Side-chain replacements in a nanobody against a cyanovirin-N domain

The target was a cyanovirin-N domain-containing protein from Xylariales.

Target sequence: MKLLTIITLQAALSGVSAAPAPNDCLVKQRSKLKSCNGFSVDTGTSNNLAFLHAECLGYDDKGGKWTKVETGIDLNKCLANVDGHLNGRKNGNFKVHCDNVYVALDSASGVVNLTANCVGPLLKRQTSIDLGQFVTVDNGGLVCFGQN

Starting nanobody, numbered sequentially along its chain: DVQLVESGGGLVNPGGSLRLSCAASGRTVSTITMGWFRQAPGKEREFVVAIGRRGYTLDAVSLEGRFTISRDNAKNTVYLQINSLRPEDTAVYYCASYDKGNFWRLRDADEASYWGQGTLVTVSS

Backbone model:
Amino acid sequence: MKLLTIITLQAALSGVSAAPAPNDCLVKQRSKLKSCNGFSVDTGTSNNLAFLHAECLGYDDKGGKWTKVETGIDLNKCLANVDGHLNGRKNGNFKVHCDNVYVALDSASGVVNLTANCVGPLLKRQTSIDLGQFVTVDNGGLVCFGQN
Amino acid sequence: DVQLVESGGGLVNPGGSLRLSCAASGRTVSTITMGWFRQAPGKEREFVVAIGRRGYTLDAVSLEGRFTISRDNAKNTVYLQINSLRPEDTAVYYCASYDKGNFWRLRDADEASYWGQGTLVTVSS
Repeated sequence: MKLLTIITLQAALSGVSAAPAPNDCLVKQRSKLKSCNGFSVDTGTSNNLAFLHAECLGYDDKGGKWTKVETGIDLNKCLANVDGHLNGRKNGNFKVHCDNVYVALDSASGVVNLTANCVGPLLKRQTSIDLGQFVTVDNGGLVCFGQN
Repeated sequence: DVQLVESGGGLVNPGGSLRLSCAASGRTVSTITMGWFRQAPGKEREFVVAIGRRGYTLDAVSLEGRFTISRDNAKNTVYLQINSLRPEDTAVYYCASYDKGNFWRLRDADEASYWGQGTLVTVSS
């Protein structure tokens, strides 16, 4: 019998799409941040910065291995303040209206919550949002609304 | 609103070492991702090495580890240490910073947001 024909013909051309994510169904489905840890938010010395840092699992084509590396995204690309409530929104620039920004991972549920005090109709109020609803991982990079 | 100024270039003999500096202003280097590129005469700008906020580094495949990036937060400066210099290392070396956080794309010059003016390294006979 033989069947030795096909085994290795394909693997040569592009390792790019050959980099399967662990639990591919979960990682691809609905933007869960389960391949990441080490979340923090850096607001810097500027009133307008809110940079989410994490370490996320990605495939390095050069190394041929899955590796956790640092990544991040400016959350102003991902969030808006709507009357004291955080909402996912492309380029929503939430930080101009919010302070006391922090992020926490609930290790039991895997939910990554961003919390901030944001301007509402009367007063600033504390509001939180599950970042996993709109922040996704693309090979170790954080993405929201097509932006990285 | 990041400004980058390279220094430390010059004429060196083959086999020598050189340390280039990139002084940053506008942001602290601990809060941004920074890297080095080089451009030899007649060639396109080529990625050398980058360092992220948390200290992870990404090297160019072809440079065999002779290039090391480091950071001094007190001086708001990033360094490129070049060892075992060869004539083919002759180039203008550019410092860059990135607004984006995707670590694997730091090798792409189009991902850089701010550039320095460059410093010339010449490796002679």

All structures and binding outcomes described here were computed, not measured.

1. The first mutant carried G101L in the binder's CDR3, where glycine had offered only a backbone hydrogen bond to target T71. In terms of predicted binding, G101L was an improvement over the starting design and became the incumbent, the best design so far. Leucine kept that bond, rested against target E70 and T71, and added a backbone-to-backbone hydrogen bond with G72, while binder W104 picked up target Y59. The side chain probably filled vacant space and steadied the loop against the target strand.

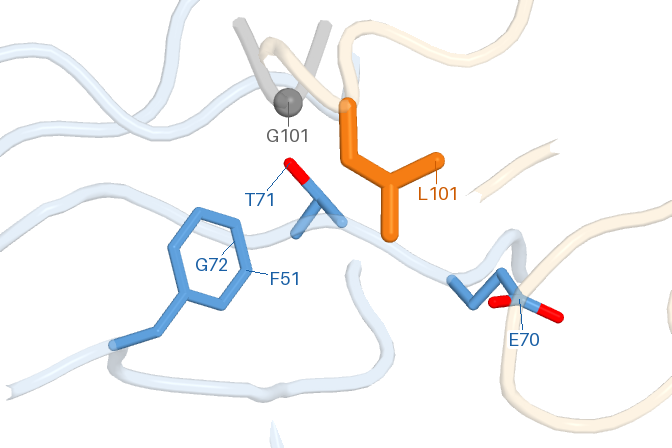
G101L beside target F51, E70, T71 and G72, with the old side chain gray, the new one orange and target residues blue. Each close-up shows one of several predicted models, with close polar atoms joined by dashes; a bond that most other predictions lack is treated as absent in the text.

2. L101I exchanged that leucine, with its contacts along target E70 to G72, for its isomer. The binder was then predicted to hold the target far more loosely. No reliable pose emerged. Isoleucine branches right next to the backbone, which may have hindered the loop's close approach to the strand.

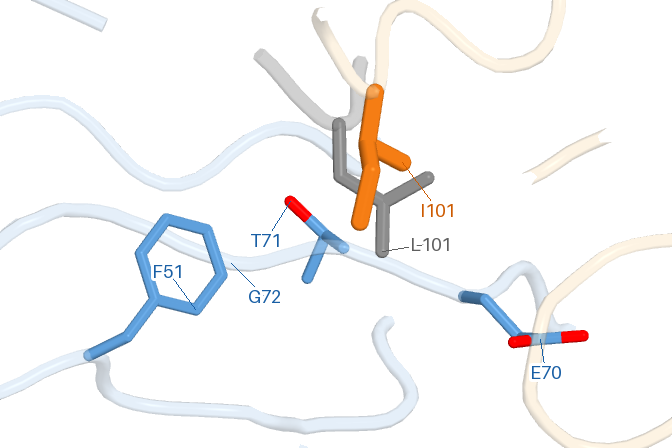
L101I with target F51, E70, T71 and G72.

3. L101F put an aromatic ring in place of the same leucine. Its computed effect on binding was unfavorable. Phenylalanine touched only target T71 and made neither backbone hydrogen bond, although binder W104 gained a contact with target G58. The ring was probably too bulky to let the two backbones pair.

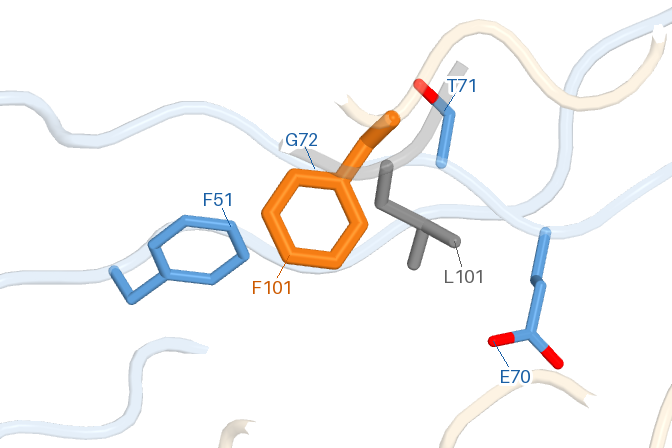
L101F with target F51, E70, T71 and G72.

4. This mutant combined R53V in CDR2 with W104D in CDR3. Binder R53 had lain against target F51 and H53 and hydrogen-bonded through its backbone to E70, while W104 had covered target Y59, D60, T67, V69 and N139. Set against the incumbent, the pair was far inferior in predicted binding. It could not be placed with confidence. Both large side chains had shrunk, and an aspartate near target D60 might be repelled, but neither replacement could be blamed individually.

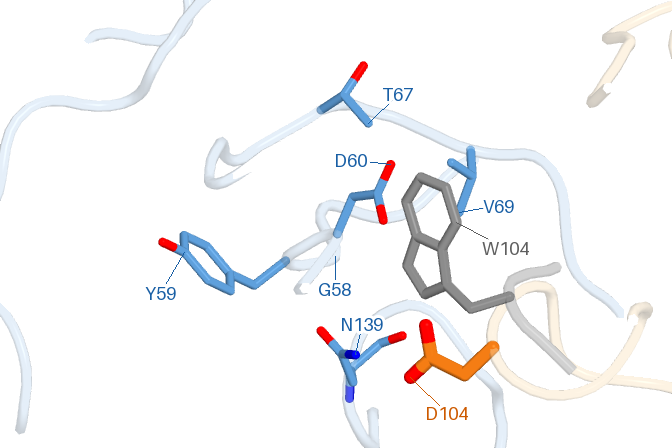
W104D near target G58, Y59, D60, T67, V69 and N139, with the mutant laid onto the earlier design's pose.

5. R54L replaced a CDR2 arginine that hydrogen-bonded to target S40, E70 and the G38 backbone, formed a salt bridge with E55, and leaned on H53, E55 and E70. In modelled binding, this was a large step backward. The mutant had no dependable pose. Leucine lacks arginine's reach, charge and side-chain hydrogen-bond donors, which this polar patch probably called for.

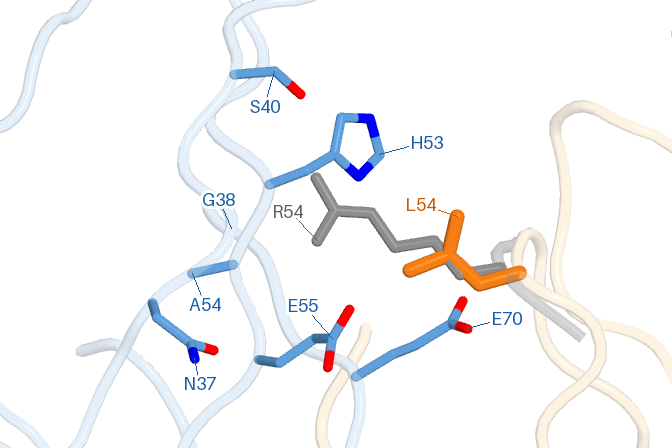
R54L among target N37, G38, S40, H53, A54, E55 and E70.

6. Y56S in CDR2 came together with W104L. Binder Y56 had touched target E55, V69 and E70, hydrogen-bonding to both glutamates, and W104 had spanned the patch around target D60 and V69. With both adopted, the binder was predicted to bind more tightly, and this mutant became the incumbent. S56 only grazed target E70, and binder G55 lost its backbone bond to that residue, while L104 sat against target G58, D60, V69 and N139. Binder N102 now hydrogen-bonded to the target's N139 backbone and touched G141, and binder F103 paired its backbone with that of target E70. Shedding bulk may have let CDR3 settle closer, though the credit could not be divided between the replacements.

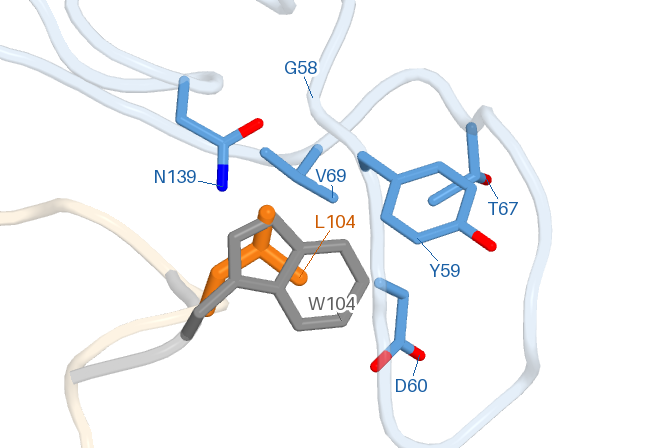
W104L with target G58, Y59, D60, T67, V69 and N139.

7. N102T replaced the CDR3 asparagine that now contacted target N139 and G141. The computed verdict on binding was strongly unfavorable. No trustworthy pose was obtained. Threonine is polar too, but it is shorter and probably could not reach the N139 backbone.

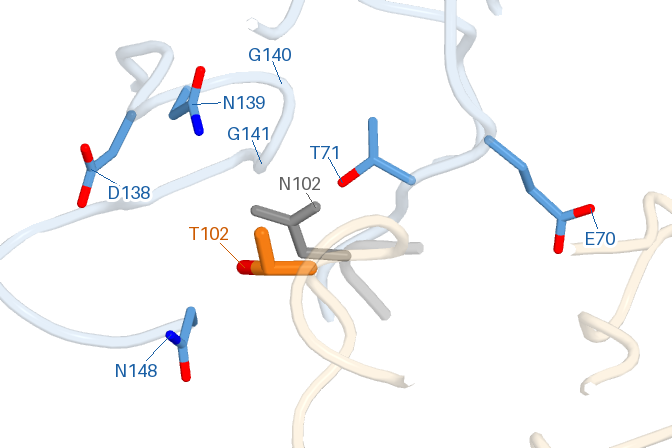
N102T with target E70, T71, D138, N139, G140, G141 and N148.

8. R105H altered a CDR3 arginine that formed a salt bridge with target D138. Compared with the incumbent, its predicted binding was inferior. Histidine made no lasting contact with the target, probably because it is too short and too rarely charged to pair with the aspartate.

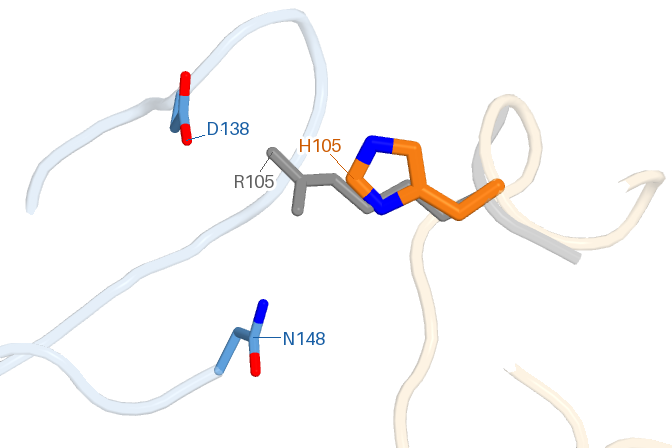
R105H with target D138 and N148.

9. F103L replaced a CDR3 phenylalanine that lay against target V69 and E70 and paired with the E70 backbone. For predicted binding, this was a step forward, and the mutant became the incumbent. Leucine gave up V69 but kept both interactions with E70, and binder S56 gained a close contact and a backbone hydrogen bond there. Binder R54 lost its salt bridge to target E55, and binder L104 its contact with target N139. The smaller side chain may have let both loops fit better around E70, outweighing those losses.

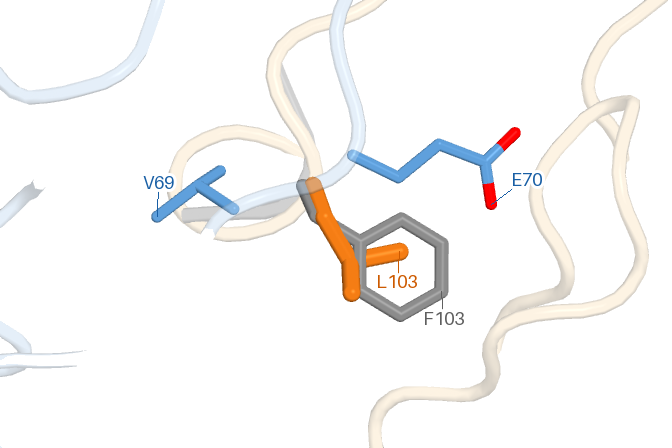
F103L with target V69 and E70.

10. L101G restored the original glycine in place of a leucine that now touched target F51, E70, T71 and G72, with backbone bonds to the last two. The resulting binder was expected to bind far more loosely. Glycine merely brushed those residues, and binder N102 lost its bond to target N139. This suggested that leucine both filled the site and held its neighbor in position.

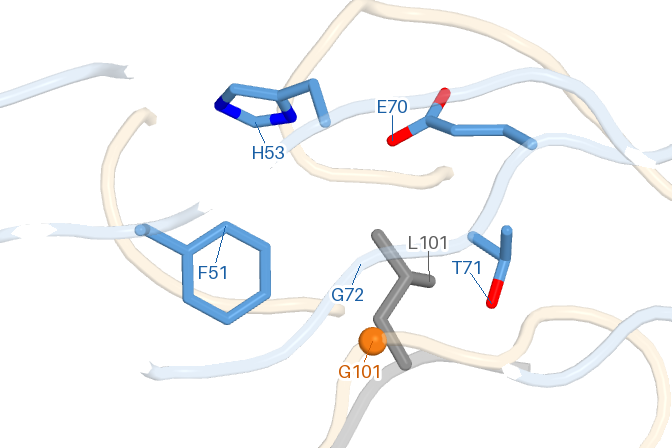
L101G with target F51, H53, E70, T71 and G72.

11. N102T was tried again on the new incumbent, whose asparagine still bonded to the target's N139 backbone and touched G141. Its effect on binding was predicted to be strongly unfavorable. Threonine stayed against G141 but hydrogen-bonded to target T71 instead. A bond to a different partner apparently could not stand in for the one to N139.

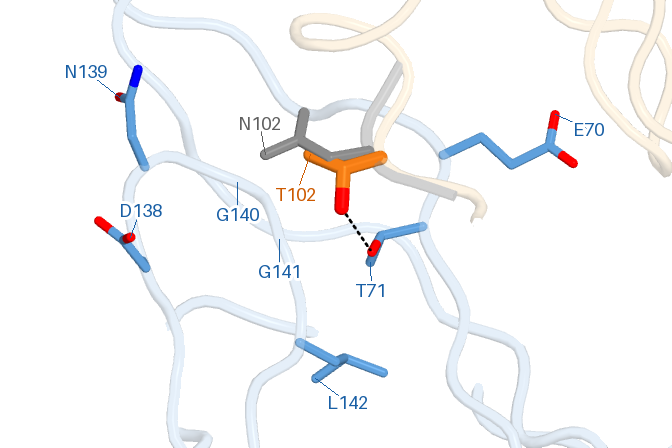
N102T with target E70, T71, D138, N139, G140, G141 and L142.

12. R54Y replaced the arginine, which at this stage hydrogen-bonded to target S40, lay against H53 and E70, and made a backbone bond to E70. Against the incumbent, modelled binding was far inferior. Tyrosine preserved everything except the S40 bond. That bond, and perhaps a positive charge near the target's acidic residues, seemed to matter beyond simply covering the surface.

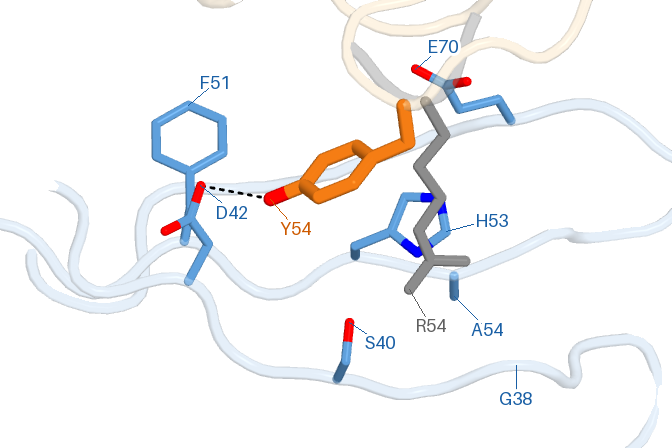
R54Y with target G38, S40, D42, F51, H53, A54 and E70.

13. L101Y was combined with R105H. Binder L101 had been nestled against target F51 and E70 to G72, whereas R105 by now only skimmed target N148. In terms of predicted binding, the pair was a step backward. H105 likewise skimmed N148, while Y101 touched only F51 and G72 and made neither backbone bond. Binder R53 gained a salt bridge to target D42 and a hydrogen bond to H53, and binder R107 a salt bridge to target D61. However, binder K100 lost its hydrogen bond to target N148, and binder L103 its side-chain contact with target E70. The broken backbone pairing echoed L101F, but either replacement could have contributed to the decline.

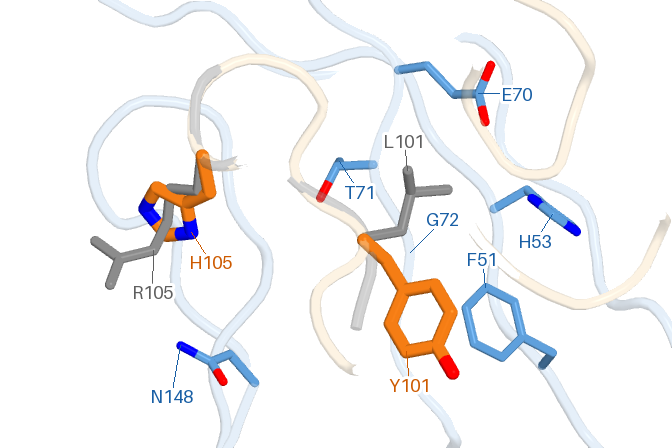
L101Y and R105H with target F51, H53, E70, T71, G72 and N148.

14. L103Y put a ring back where leucine touched target E70 and paired with its backbone. With this replacement, the binder was predicted to bind much more weakly. Tyrosine kept both interactions and reached target V69, but binder L101 lost its side-chain contact with target G72, and binder N102 its bond to target N139. The extra bulk probably shifted the neighboring residues, consistent with leucine's earlier advantage over phenylalanine.

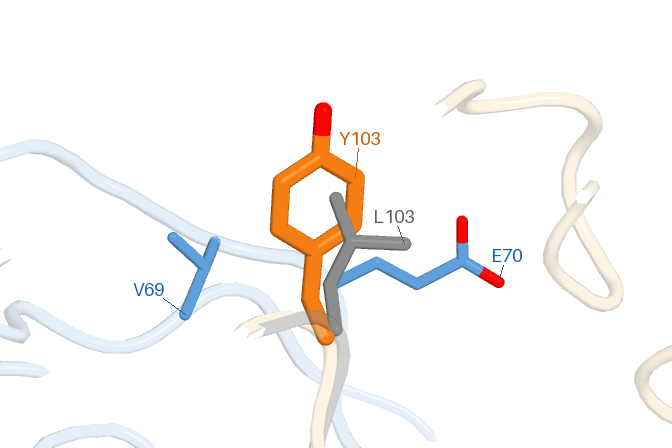
L103Y with target V69 and E70.

15. N102Y introduced a much larger residue in place of the asparagine that contacted target N139 and G141. The modelled effect on binding was strongly unfavorable. Tyrosine hydrogen-bonded to the target's D138 backbone instead and touched N139, G141 and N148. Binder L103 moved to target V69, losing both interactions with E70. The ring seemed to win its contacts by pulling the loop off the strand.

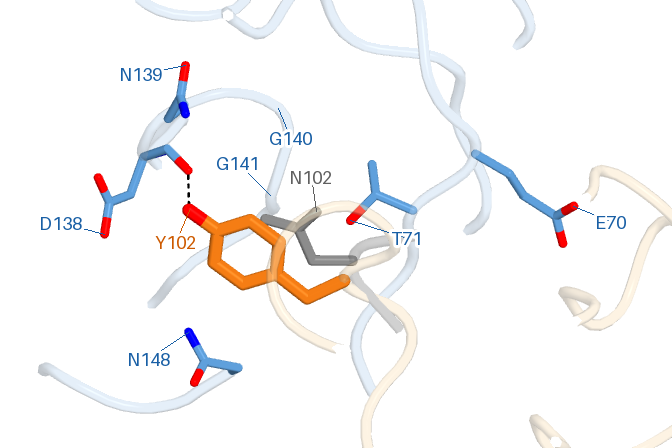
N102Y with target E70, T71, D138, N139, G140, G141 and N148.

16. R54G removed the side chain that bonded to target S40 and leaned on H53 and E70. Beside the incumbent, this mutant's predicted binding was far poorer. Only the backbone bond to E70 survived at this position, and binder L103 also lost its side-chain contact with that glutamate. The backbone alone was apparently too weak an anchor.

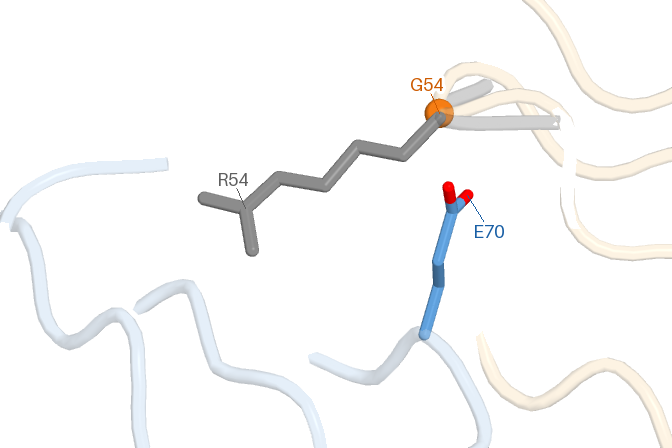
R54G beside target E70, with the old binder laid onto the new pose.

17. R53F replaced the arginine that lay against target F51 and H53 and made a backbone bond to E70. For computed binding, this was a large setback. Phenylalanine still touched both aromatic residues but lacked the E70 bond. Binder K100 lost its hydrogen bond to target N148, and the side chains of binder L101 and L103 came off target E70. A rigid ring may have disturbed a fit that flexible arginine allowed.

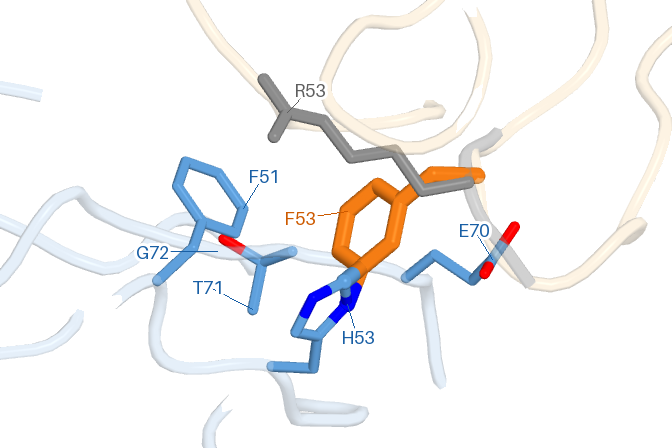
R53F with target F51, H53, E70, T71 and G72.

18. R54A was paired with N102T, replacing the side chains that hydrogen-bonded to target S40 and N139. With both in place, the binder was expected to hold the target far more loosely. No credible pose was found. N102T had already fared badly alone, so the separate cost of R54A remained unknown.

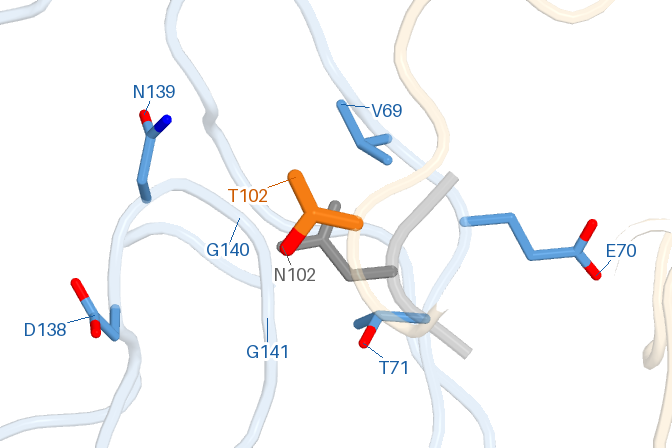
N102T with target V69, E70, T71, D138, N139, G140 and G141.

The best design overall was mutant 9, which carried Y56S, G101L, F103L and W104L. Its interface was modelled with confidence, and its predicted binding was far better than the starting nanobody's.

Final sequence: DVQLVESGGGLVNPGGSLRLSCAASGRTVSTITMGWFRQAPGKEREFVVAIGRRGSTLDAVSLEGRFTISRDNAKNTVYLQINSLRPEDTAVYYCASYDKLNLLRLRDADEASYWGQGTLVTVSS

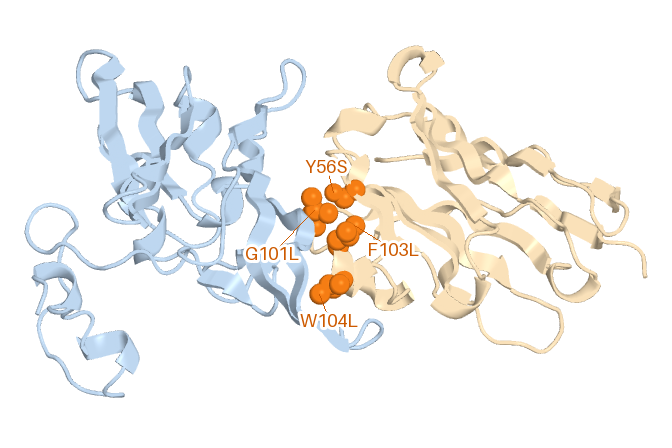
The whole final complex, with the target pale blue, the binder pale orange and the side chains that differ from the start as orange spheres.

The predictions favored a binder that gripped the target's V69 to G72 strand with backbone hydrogen bonds. Target E70 was the hub, bonding to binder R53, R54, S56 and L103, while binder L101 bonded to target T71 and G72. Leucine suited binder positions 101 and 103 best among the residues tried. Serine at 56 and leucine at 104, the latter against target G58, D60 and V69, were supported only as a pair.

Around that core, the predictions favored arginine at binder position 53 against target F51 and H53, arginine at 54 to reach target S40, and asparagine at 102 for the target's N139 backbone. Arginine also beat histidine at 105, although its salt bridge did not persist. Binder K100 bonded to target N148 and binder R107 paired with target D60, but neither was varied.

The predictions argued against aromatic rings at binder positions 53, 54 and 101 to 103, glycine or isoleucine at 101, threonine at 102, and leucine or glycine at 54. New contacts did not help when they came at the cost of the backbone pairing or the bond to target N139.